Variants of a minibinder against a NadR/Ttd14 AAA domain-containing protein

The target was a NadR/Ttd14 AAA domain-containing protein from Pseudomonadota, or possibly one domain of it: MPKFIAFTGTHSTGKSTFVDNLTDIAEKRGLRVGKVKDNASECAEAGFPILRDHTFSSTLWIMSTVIREEQYEGLSADLVIVDRPVSDAIGYLEAALAVTGRNVPPEDRDYLYALAKLHAPRYDLLFKTVLNESIPLGPDRDPDLAYRKDVDSHIGAALSKLGVQPLNPLSDDDMAQALALIDSIANEIK

The starting design was a 64-residue minibinder: SREAREAFAEQIVEMAKKRIRREGKLDEDLMEIQLSFIEKNLGISKEKVEEYRQQLKQVGREVQ

Here is the predicted structure of the unmutated complex.
């Protein structure tokens, strides 16, 4: 069974830097590494609204796509690194609903949370990046910053509702857990 | 701002020094992960990142 390391967090928080570094380290240690990429662009290309316009359907599409790709990548990998796990999509939905004053039926929201709650234990480690206004991104005074703050908060709230305490990739102690997992896998393969 | 990014980079480096002192060793993979974030995401110059690397390596030598 492959191991899973997931990275969640609002856009433009440095998540890809940590994903790329862990991938490189794992491959140097001899692991076959699978990667599940962010699927928001594919969701939009398929015709679903995203970001501020996220709906139940767009969220379910993203979550099911992530789950499917995790299973697929796991067929040939010792470690799968997941960029935006199922909980991330829920955080983006909640932010979109709050920003736009929309709601979804309670049974739809319950369905998404139930799916994420059943799936989340498959992540051996889950990291969340933290929004830091010092990290550069395009225009820093535009609505994107306010929206990014909303997304950051709602991802945290979704994780709390799922009973998941995320790790911090900027914490050396937390990141050492990922390196220890990689070493454990490498030793088992030998 | 540049000052804020530099202050944050200093915090990351100080946390790394504290870990090296507590653990009695330098983990070079952990060091390079954090220096990569400092360079790529905080926009700190390659020259300053190299200064941080040498500081961390020096702390590693001191705890051996």
């Amino acid at each position: 069974m492959p191991k899973f390391i997931a990275f969640t967090g609002t856009h433009s928080t440095g998540k890809s830097t940590f994903v790329d570094n862990l991938t490189d380290i794992a491959e140097k240690r001899g692991l076959r590494v699978g990667k599940v990429k962010d699927n928001a662009s594919e969701c939009a290309e398929a015709g679903f609204p995203i970001l501020r316009d996220h709906t139940f359907s767009s969220t379910l599409w993203i979550m099911s796509t992530v789950i499917r790709e995790e299973q697929y990548e796991g067929l040939s990998a010792d470690l799968v690194i997941v960029d935006r796990p199922v909980s991330d999509a829920i955080g983006y939905l909640e932010a979109a609903l709050a920003v736009t004053g929309r709601n979804v039926p309670p049974e739809d929201r319950d369905y998404l949370y139930a799916l994420a709650k059943l799936h989340a234990p498959r992540y051996d480690l889950l990291f969340k990046t933290v929004l830091n206004e010092s990290i550069p991104l395009g225009p820093d005074r535009d609505p994107d910053l306010a929206y990014r703050k909303d997304v950051d908060s709602h991802i945290g709230a979704a994780l709390s509702k799922l009973g998941v305490q995320p790790l911090n990739p900027l914490s050396d102690d937390d990141m050492a857990q990922a390196l220890a997992l990689i070493d454990s896998i490498a030793n088992e393969i030998k | 701002s540049r000052e804020a990014r530099e202050a944050f980079a200093e915090q990351i480096v100080e946390m790394a020094k504290k870990r090296i002192r507590r653990e009695g060793k330098l983990d070079e993979d952990l060091m390079e992960i954090q220096l990569s974030f400092i360079e790529k995401n905080l926009g700190i110059s390659k020259e300053k990142v190299e200064e941080y690397r040498q500081q961390l390596k020096q702390v590693g030598r001191e705890v051996q």

Every structure described here, and every gain, loss or lack of change in binding, was computed rather than measured.

The site on the target had a hydrophobic centre formed by Phe18, Ile25, Leu170, Met175 and Leu179. Around it lay the acidic pair Asp172 and Asp173, the basic Arg29, the polar Thr17 and Asn21, and a loop carrying Ile135 and Pro136. The binder's second helix covered the centre with Leu30, Ile33 and Phe37, while its first helix ran from the loop to the acidic pair. Each trial made substitutions in the incumbent, the best design so far, and was compared with it. Below, substituted residues always belong to the binder, and their contact partners to the target.

Trial 1 changed glutamine 34 to serine in the second helix. Gln34 had rested on the target's Leu170 and formed hydrogen bonds with Asp172 and the backbone of Pro169. Predicted binding was greatly reduced, and the variant could not be placed reliably on the target. Serine is also polar, but it was probably too short to reach this stretch of target backbone or fill the space beside it.

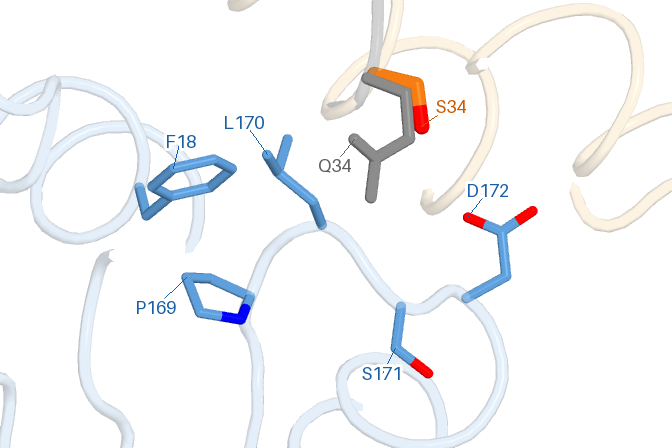
Glutamine 34 (gray) to serine (orange), with the variant laid onto the earlier design's pose and target residues Phe18 and Pro169 through Asp172 in blue. Dashes in these pictures mark polar contacts in a single prediction; the text counts only contacts that most of the models share.

Trial 2 changed arginine 22 to lysine in the first helix, where Arg22 had made a salt bridge with the target's Asp173. Predicted binding was essentially unchanged, and the incumbent stayed. Lys22 only grazed Asp173, and the binder's Leu42 lost contact with the target's Ile135. A close salt bridge therefore seemed dispensable here, at least while the positive charge remained.

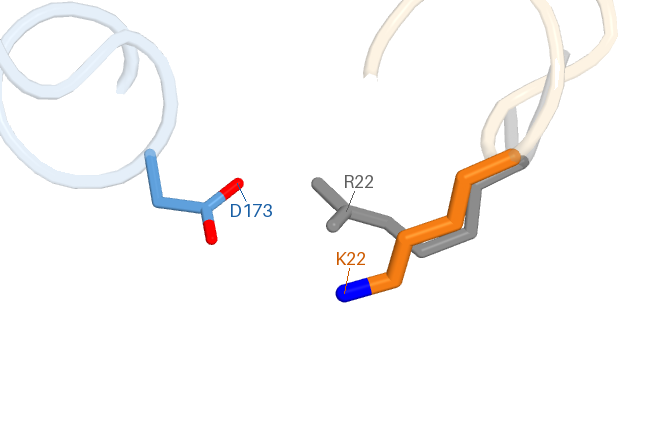
Arginine 22 to lysine, beside the target's Asp173.

Trial 3 combined arginine 22 to tyrosine with asparagine 41 to methionine. Arg22 had paired with Asp173, and Asn41, in the second helix, had hydrogen-bonded to the target's Thr17. The variant scored far below the incumbent. Tyr22 found no lasting partner, while Met41 lay against Gly14 and Leu137. The binder's Asp29 gained contact with Leu179, but its Arg5 and Leu42 lost their hold on the target loop. Removing a positive charge near the acidic pair, losing the bond to Thr17, or both could have been responsible.

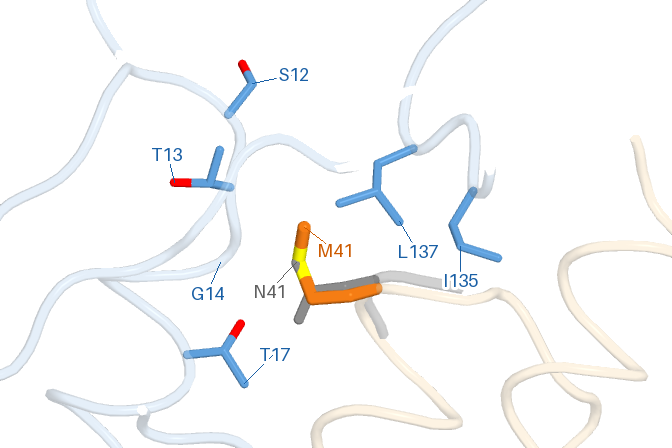
Asparagine 41 to methionine, with target residues including Gly14, Thr17 and Leu137.

Trial 4 changed arginine 5 to alanine and serine 36 to tryptophan. Arg5, early in the first helix, had leaned on the target's Pro136, and Ser36, in the second, had hydrogen-bonded to Asn21. The pair was predicted to diminish binding sharply, and no dependable complex emerged. Tryptophan may have been too bulky for a place occupied by a small hydroxyl, although alanine also removed most of the side chain that had met the loop.

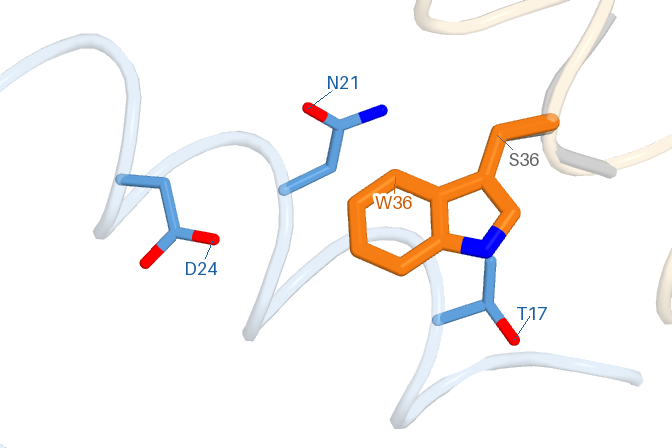
Serine 36 to tryptophan, near the target's Thr17, Asn21 and Asp24.

Trial 5 altered the same residues facing Pro136 and Asn21, changing arginine 5 to isoleucine and serine 36 to tyrosine. Predicted binding was much reduced. Ile5 sat against the target's Ile135 and Pro136, and Tyr36 lay on Thr17 and Asn21 without the former hydrogen bond. Added contact was thus no guarantee of a better design. Together with trial 4, this suggested that a large aromatic ring suited position 36 poorly, though both variants had also lost Arg5.

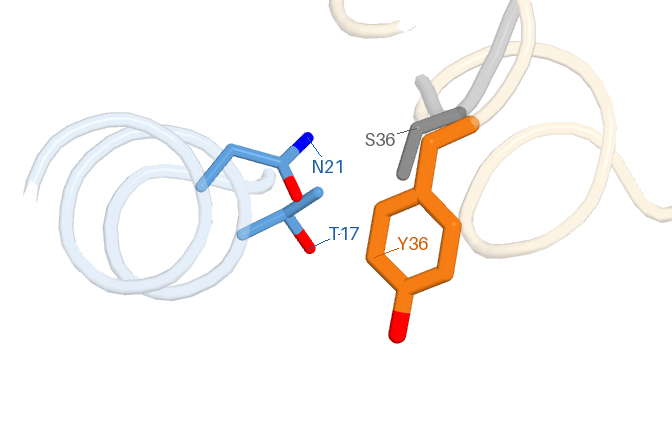
Serine 36 to tyrosine, with the target's Thr17 and Asn21.

Trial 6 changed alanine 16 to lysine and leucine 30 to valine. Ala16, in the first helix, had only skimmed the target's Asp172, whereas Leu30 had nestled against Met175, Ala176 and Leu179. This design scored far below the incumbent, even though Lys16 formed a salt bridge with Asp172. Val30 reached only Asp172 and Met175, the binder's Ile33 lost Leu179, and its Gln34 shifted a hydrogen bond from the backbone of Pro169 to that of Leu170. Valine is shorter than leucine and less favorable in a helix, so it may have loosened the hydrophobic centre, but disruption by Lys16 could not be excluded.

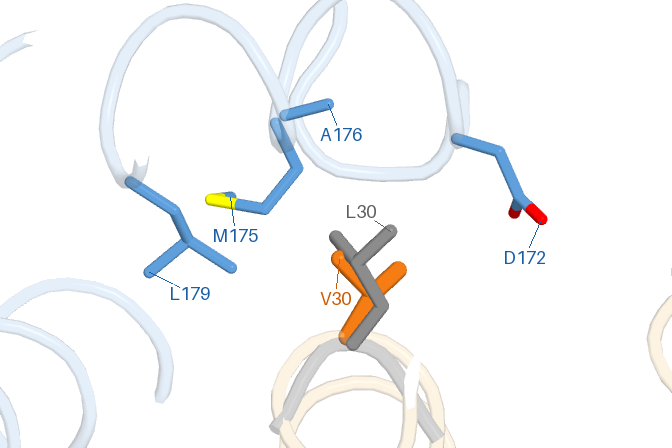
Leucine 30 to valine, facing the target's Asp172, Met175, Ala176 and Leu179.

Trial 7 changed phenylalanine 37 to valine. The ring had lain among the target's Phe18, Ile135 and Leu170. This single substitution was predicted to diminish binding severely, leaving the binder's position uncertain. A small branched side chain probably could not span the hydrophobic surface that the ring had covered.

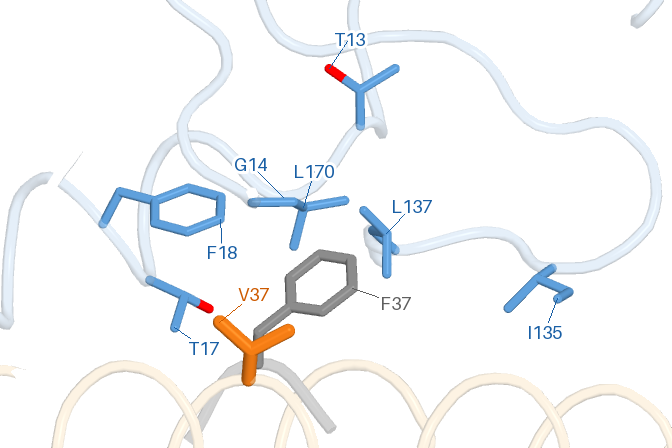
Phenylalanine 37 to valine, among target residues including Phe18, Ile135 and Leu170.

Trial 8 changed methionine 15 to asparagine in the first helix, where Met15 had made only glancing contact with the target's Leu170 and Asp172. Predicted binding was improved, and the variant became the incumbent, carrying Asn15 forward. The asparagine merely brushed Asp172, so the contacts did not explain the gain.

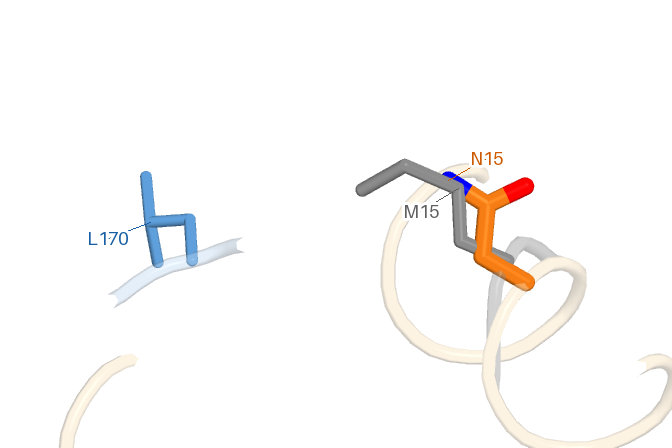
Methionine 15 to asparagine, near the target's Leu170.

Trial 9 changed asparagine 15 to lysine and aspartate 29 to methionine. Asn15 had been at the fringe of Asp172, while Asp29, in the second helix, had touched the target's Ile25 and formed a salt bridge with its Arg29. The result was a large reduction in predicted binding. Lys15 remained peripheral, and Met29 kept the contact with Ile25 but could not pair with the arginine. The missing salt bridge was a plausible cause, though neither substitution was tested alone.

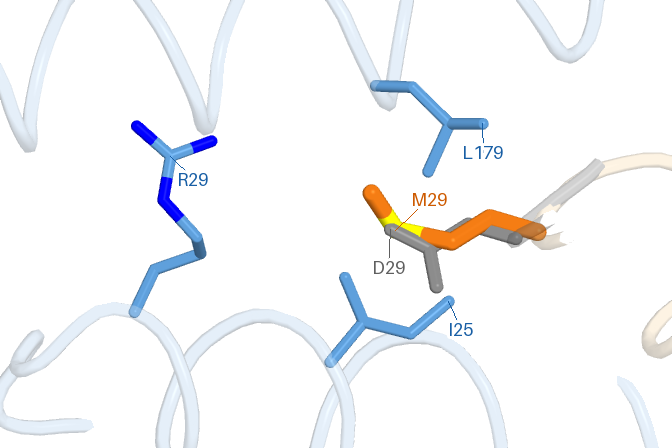
Binder aspartate 29 to methionine, with the target's Ile25, Arg29 and Leu179.

Trial 10 combined arginine 5 to tyrosine with leucine 30 to arginine. In this incumbent, Arg5 scarcely reached Pro136, and Leu30 sat against the target's Asp172, Met175 and Leu179. The variant scored far lower and yielded no trustworthy binding arrangement. Burying a charge against Met175 and Leu179 would probably be costly even with Asp172 nearby, but the part played by Tyr5 was unknown.

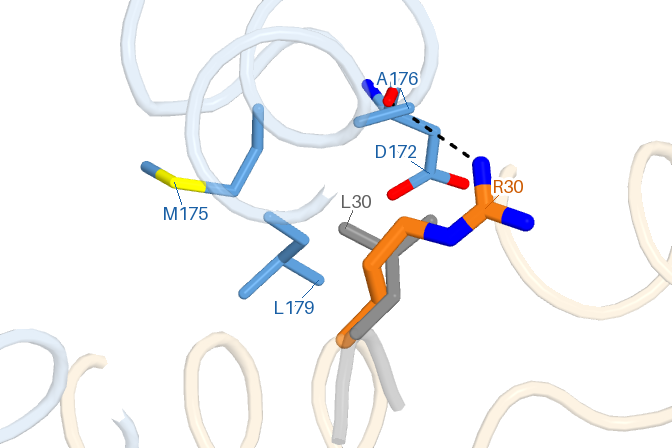
Leucine 30 to arginine, with the target's Asp172, Met175, Ala176 and Leu179.

Trial 11 changed leucine 30 to proline and asparagine 41 to threonine, replacing the residues that had covered the Met175 patch and bonded to Thr17, respectively. Predicted binding was strongly reduced, and the modelled complex was too uncertain for contacts to be assigned. Proline lacks the backbone hydrogen that helical bonding requires and may have distorted the second helix. The shorter threonine may also have fallen short of Thr17.

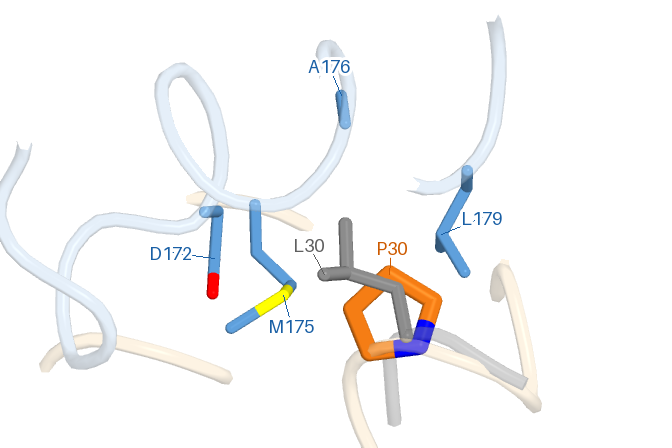
Leucine 30 to proline, beside the target's Asp172, Met175, Ala176 and Leu179.

Trial 12 changed arginine 5 to histidine and phenylalanine 37 to tryptophan. Arg5 had been in faint contact with Pro136, and Phe37 had rested on the target's Phe18 and Leu170. The pair was predicted to boost binding, and both substitutions entered the incumbent. His5 lay against Ile135 and hydrogen-bonded to the backbone of Pro136. Trp37 kept the old ring's partners, extended to Gly14, Thr17 and Leu137, and bonded to the backbone of Gly14, as the NH of an indole can. The binder's Lys40 and Asn41 also gained contact with Thr17 and Leu137, respectively. A closer fit along this edge of the site probably helped, but neither substitution could be credited alone.

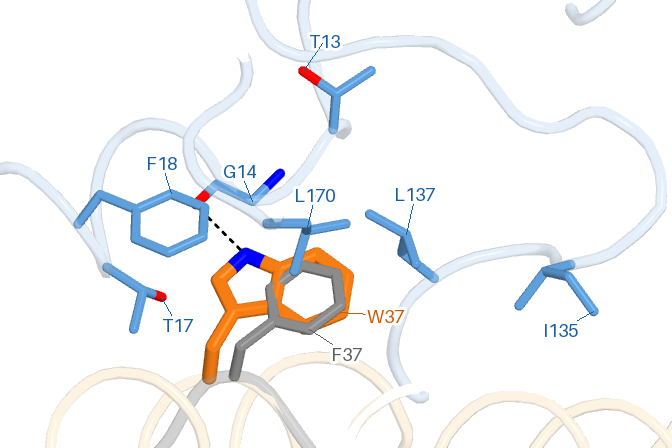
Phenylalanine 37 to tryptophan, with target residues including Gly14, Thr17, Phe18, Leu137 and Leu170.

Trial 13 changed asparagine 41 to aspartate. Asn41 had hydrogen-bonded to the target's Thr17, touched Leu137 and shared a backbone hydrogen bond with Gly138. The variant scored about level with the incumbent and was not kept. Asp41 retained only the bond to Thr17, and the binder's Glu23 no longer lay close to the like-charged Asp173. A side chain of similar shape that still bonded to Thr17 appeared sufficient.

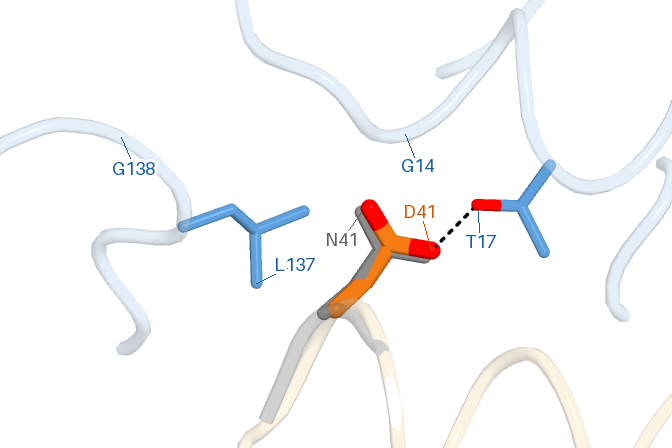
Asparagine 41 to aspartate, near the target's Gly14, Thr17, Leu137 and Gly138.

Trial 14 changed arginine 19 to lysine and aspartate 29 to tyrosine. Arg19, in the first helix, had lain along the target's Asp172 and formed a salt bridge with Asp173, while Asp29 had engaged the target's Ile25 and Arg29. Predicted binding was greatly reduced, with no credible placement of the binder. Lysine conserved the charge at position 19, whereas tyrosine removed it at position 29. As in trial 9, this pointed toward a need for the aspartate without isolating it.

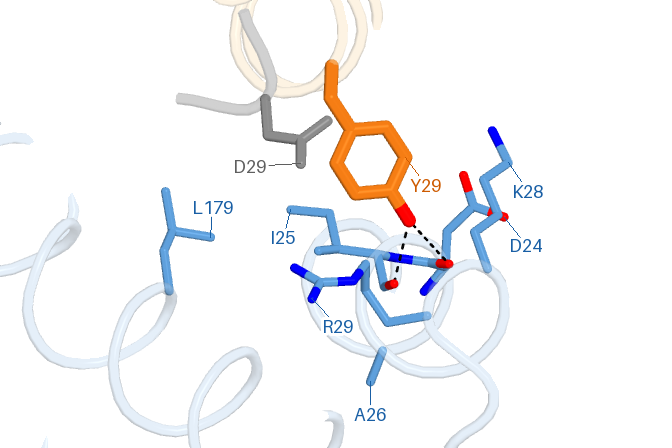
Binder aspartate 29 to tyrosine, with target residues including Ile25, Arg29 and Leu179.

Trial 15 changed histidine 5 to arginine, the starting residue, and arginine 19 to tryptophan. His5 had held the target's Ile135 and Pro136, and Arg19 had faced the acidic pair. The variant scored above the incumbent and replaced it. Arg5 reproduced the histidine's contacts, including the backbone hydrogen bond. Trp19 lay across Asp172 and Asp173, with a hydrogen bond to Asp173 in place of the salt bridge. The binder's Asp29 gained contact with Leu179, and its Gln34 settled on Leu170 while losing the bond to Asp172. The broad indole may have more than repaid the lost charge, although a contribution from Arg5 remained possible.

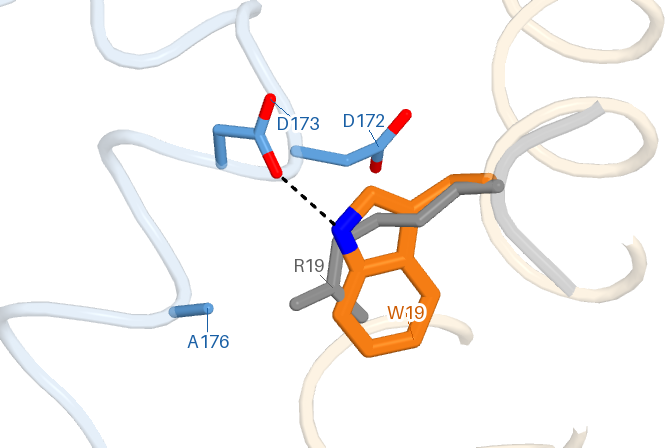
Arginine 19 to tryptophan, beside the target's Asp172, Asp173 and Ala176.

Trial 16 changed tryptophan 37 to phenylalanine. Trp37 had bonded to the target's Gly14 backbone and covered Gly14, Thr17, Phe18, Leu137 and Leu170. Predicted binding was about the same, and Trp37 stayed. Phe37 touched only Phe18, Leu137 and Leu170, which implied that the indole's extra contacts added little in this background and cautioned against assigning the gain in trial 12 to them.

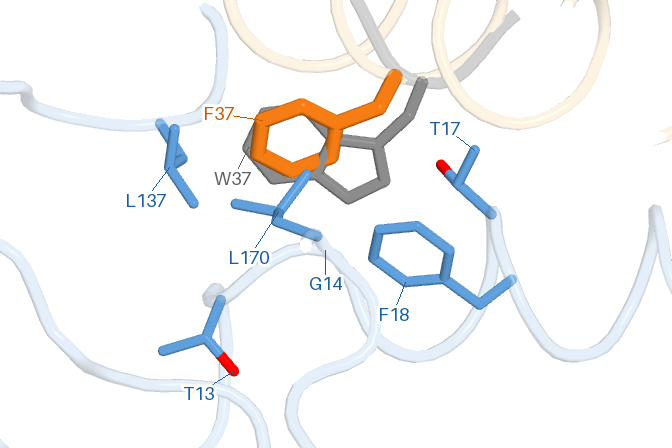
Tryptophan 37 to phenylalanine, among target residues including Gly14, Phe18, Leu137 and Leu170.

Trial 17 changed tryptophan 37 to tyrosine, again replacing the ring that stretched from the target's Gly14 to Leu170. This left predicted binding practically unchanged, and the incumbent was retained. Tyr37 met Phe18 and Leu170, and the binder's Arg5 lost its hydrogen bond to Pro136. Given the earlier result with valine, the shared requirement seemed to be an aromatic ring over Phe18 and Leu170.

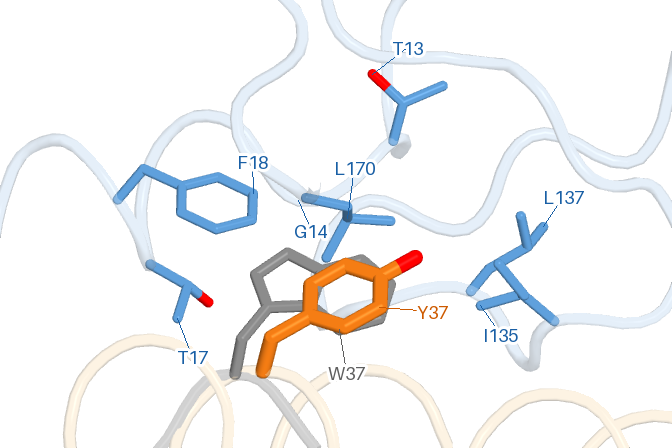
Tryptophan 37 to tyrosine, with target residues including Gly14, Thr17, Phe18 and Leu170.

Trial 18 changed alanine 4 to lysine and glutamine 34 to tyrosine. Ala4, in the first helix, had hardly reached the target's Ser134 and Ile135, while Gln34 had rested on Leu170 and bonded to the Pro169 backbone. The variant scored on a par with the incumbent and was not adopted. Lys4 stayed marginal. Tyr34 contacted Phe18, Leu170, Asp172 and Met175 and hydrogen-bonded to the backbones of Pro169 and Ser171, while the binder's Trp19 lost its packing against Asp173. Unlike serine, tyrosine apparently had the reach to stand in for glutamine.

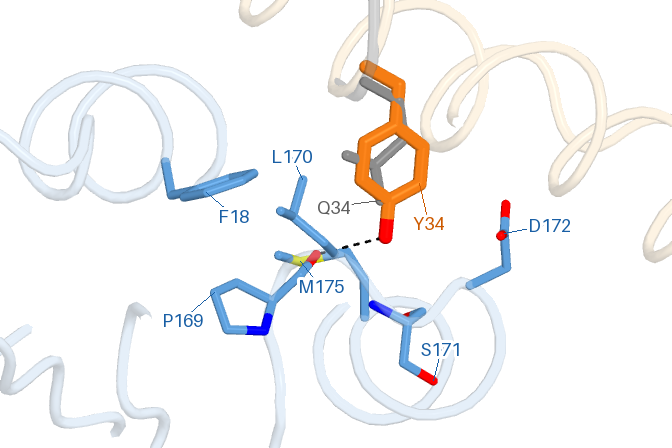
Glutamine 34 to tyrosine, with the target's Phe18, Pro169 through Asp172, and Met175.

The best design overall was that of trial 15, which scored far above the start: SREAREAFAEQIVENAKKWIRREGKLDEDLMEIQLSWIEKNLGISKEKVEEYRQQLKQVGREVQ

It differed from the starting design by methionine 15 to asparagine, arginine 19 to tryptophan and phenylalanine 37 to tryptophan, and its interface was predicted with confidence.

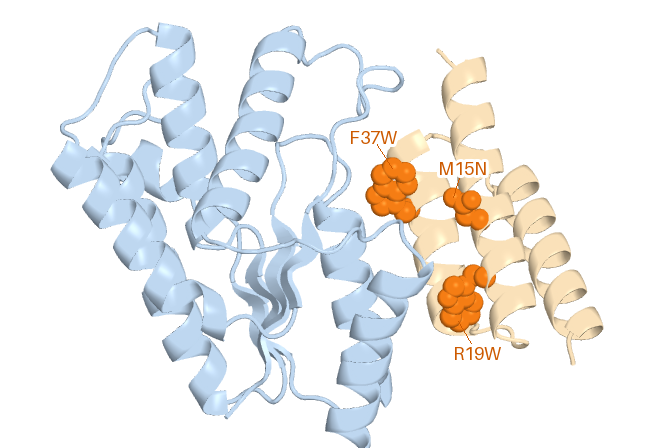
The whole final complex, with the target in pale blue, the binder in pale orange and the side chains that differ from the start as orange spheres.

Taken together, the predictions favored a binder whose second helix covered the target's hydrophobic centre with leucine at position 30, the unvaried Ile33, and an aromatic ring at 37, where tryptophan, phenylalanine and tyrosine served about equally. Position 34 appeared to need a hydrogen-bond donor long enough to reach the target's Pro169 backbone. Around this core, the favored binder residues were aspartate at 29 opposite the target's Arg29, serine at 36 beside Asn21, and asparagine or aspartate at 41 beside Thr17. On the first helix, the predictions favored tryptophan at 19 and arginine or lysine at 22 near the acidic pair, and asparagine at 15 for reasons that remained unclear. The binder's Arg5 and unvaried Phe8 met the target loop at Ile135.

The clearest things to avoid were serine at 34 and valine at 37, each of which alone greatly reduced predicted binding. On the less certain evidence of paired substitutions, the predictions also disfavored valine, arginine or proline at 30, bulky aromatics at 36, and loss of the charge at 22 or 29.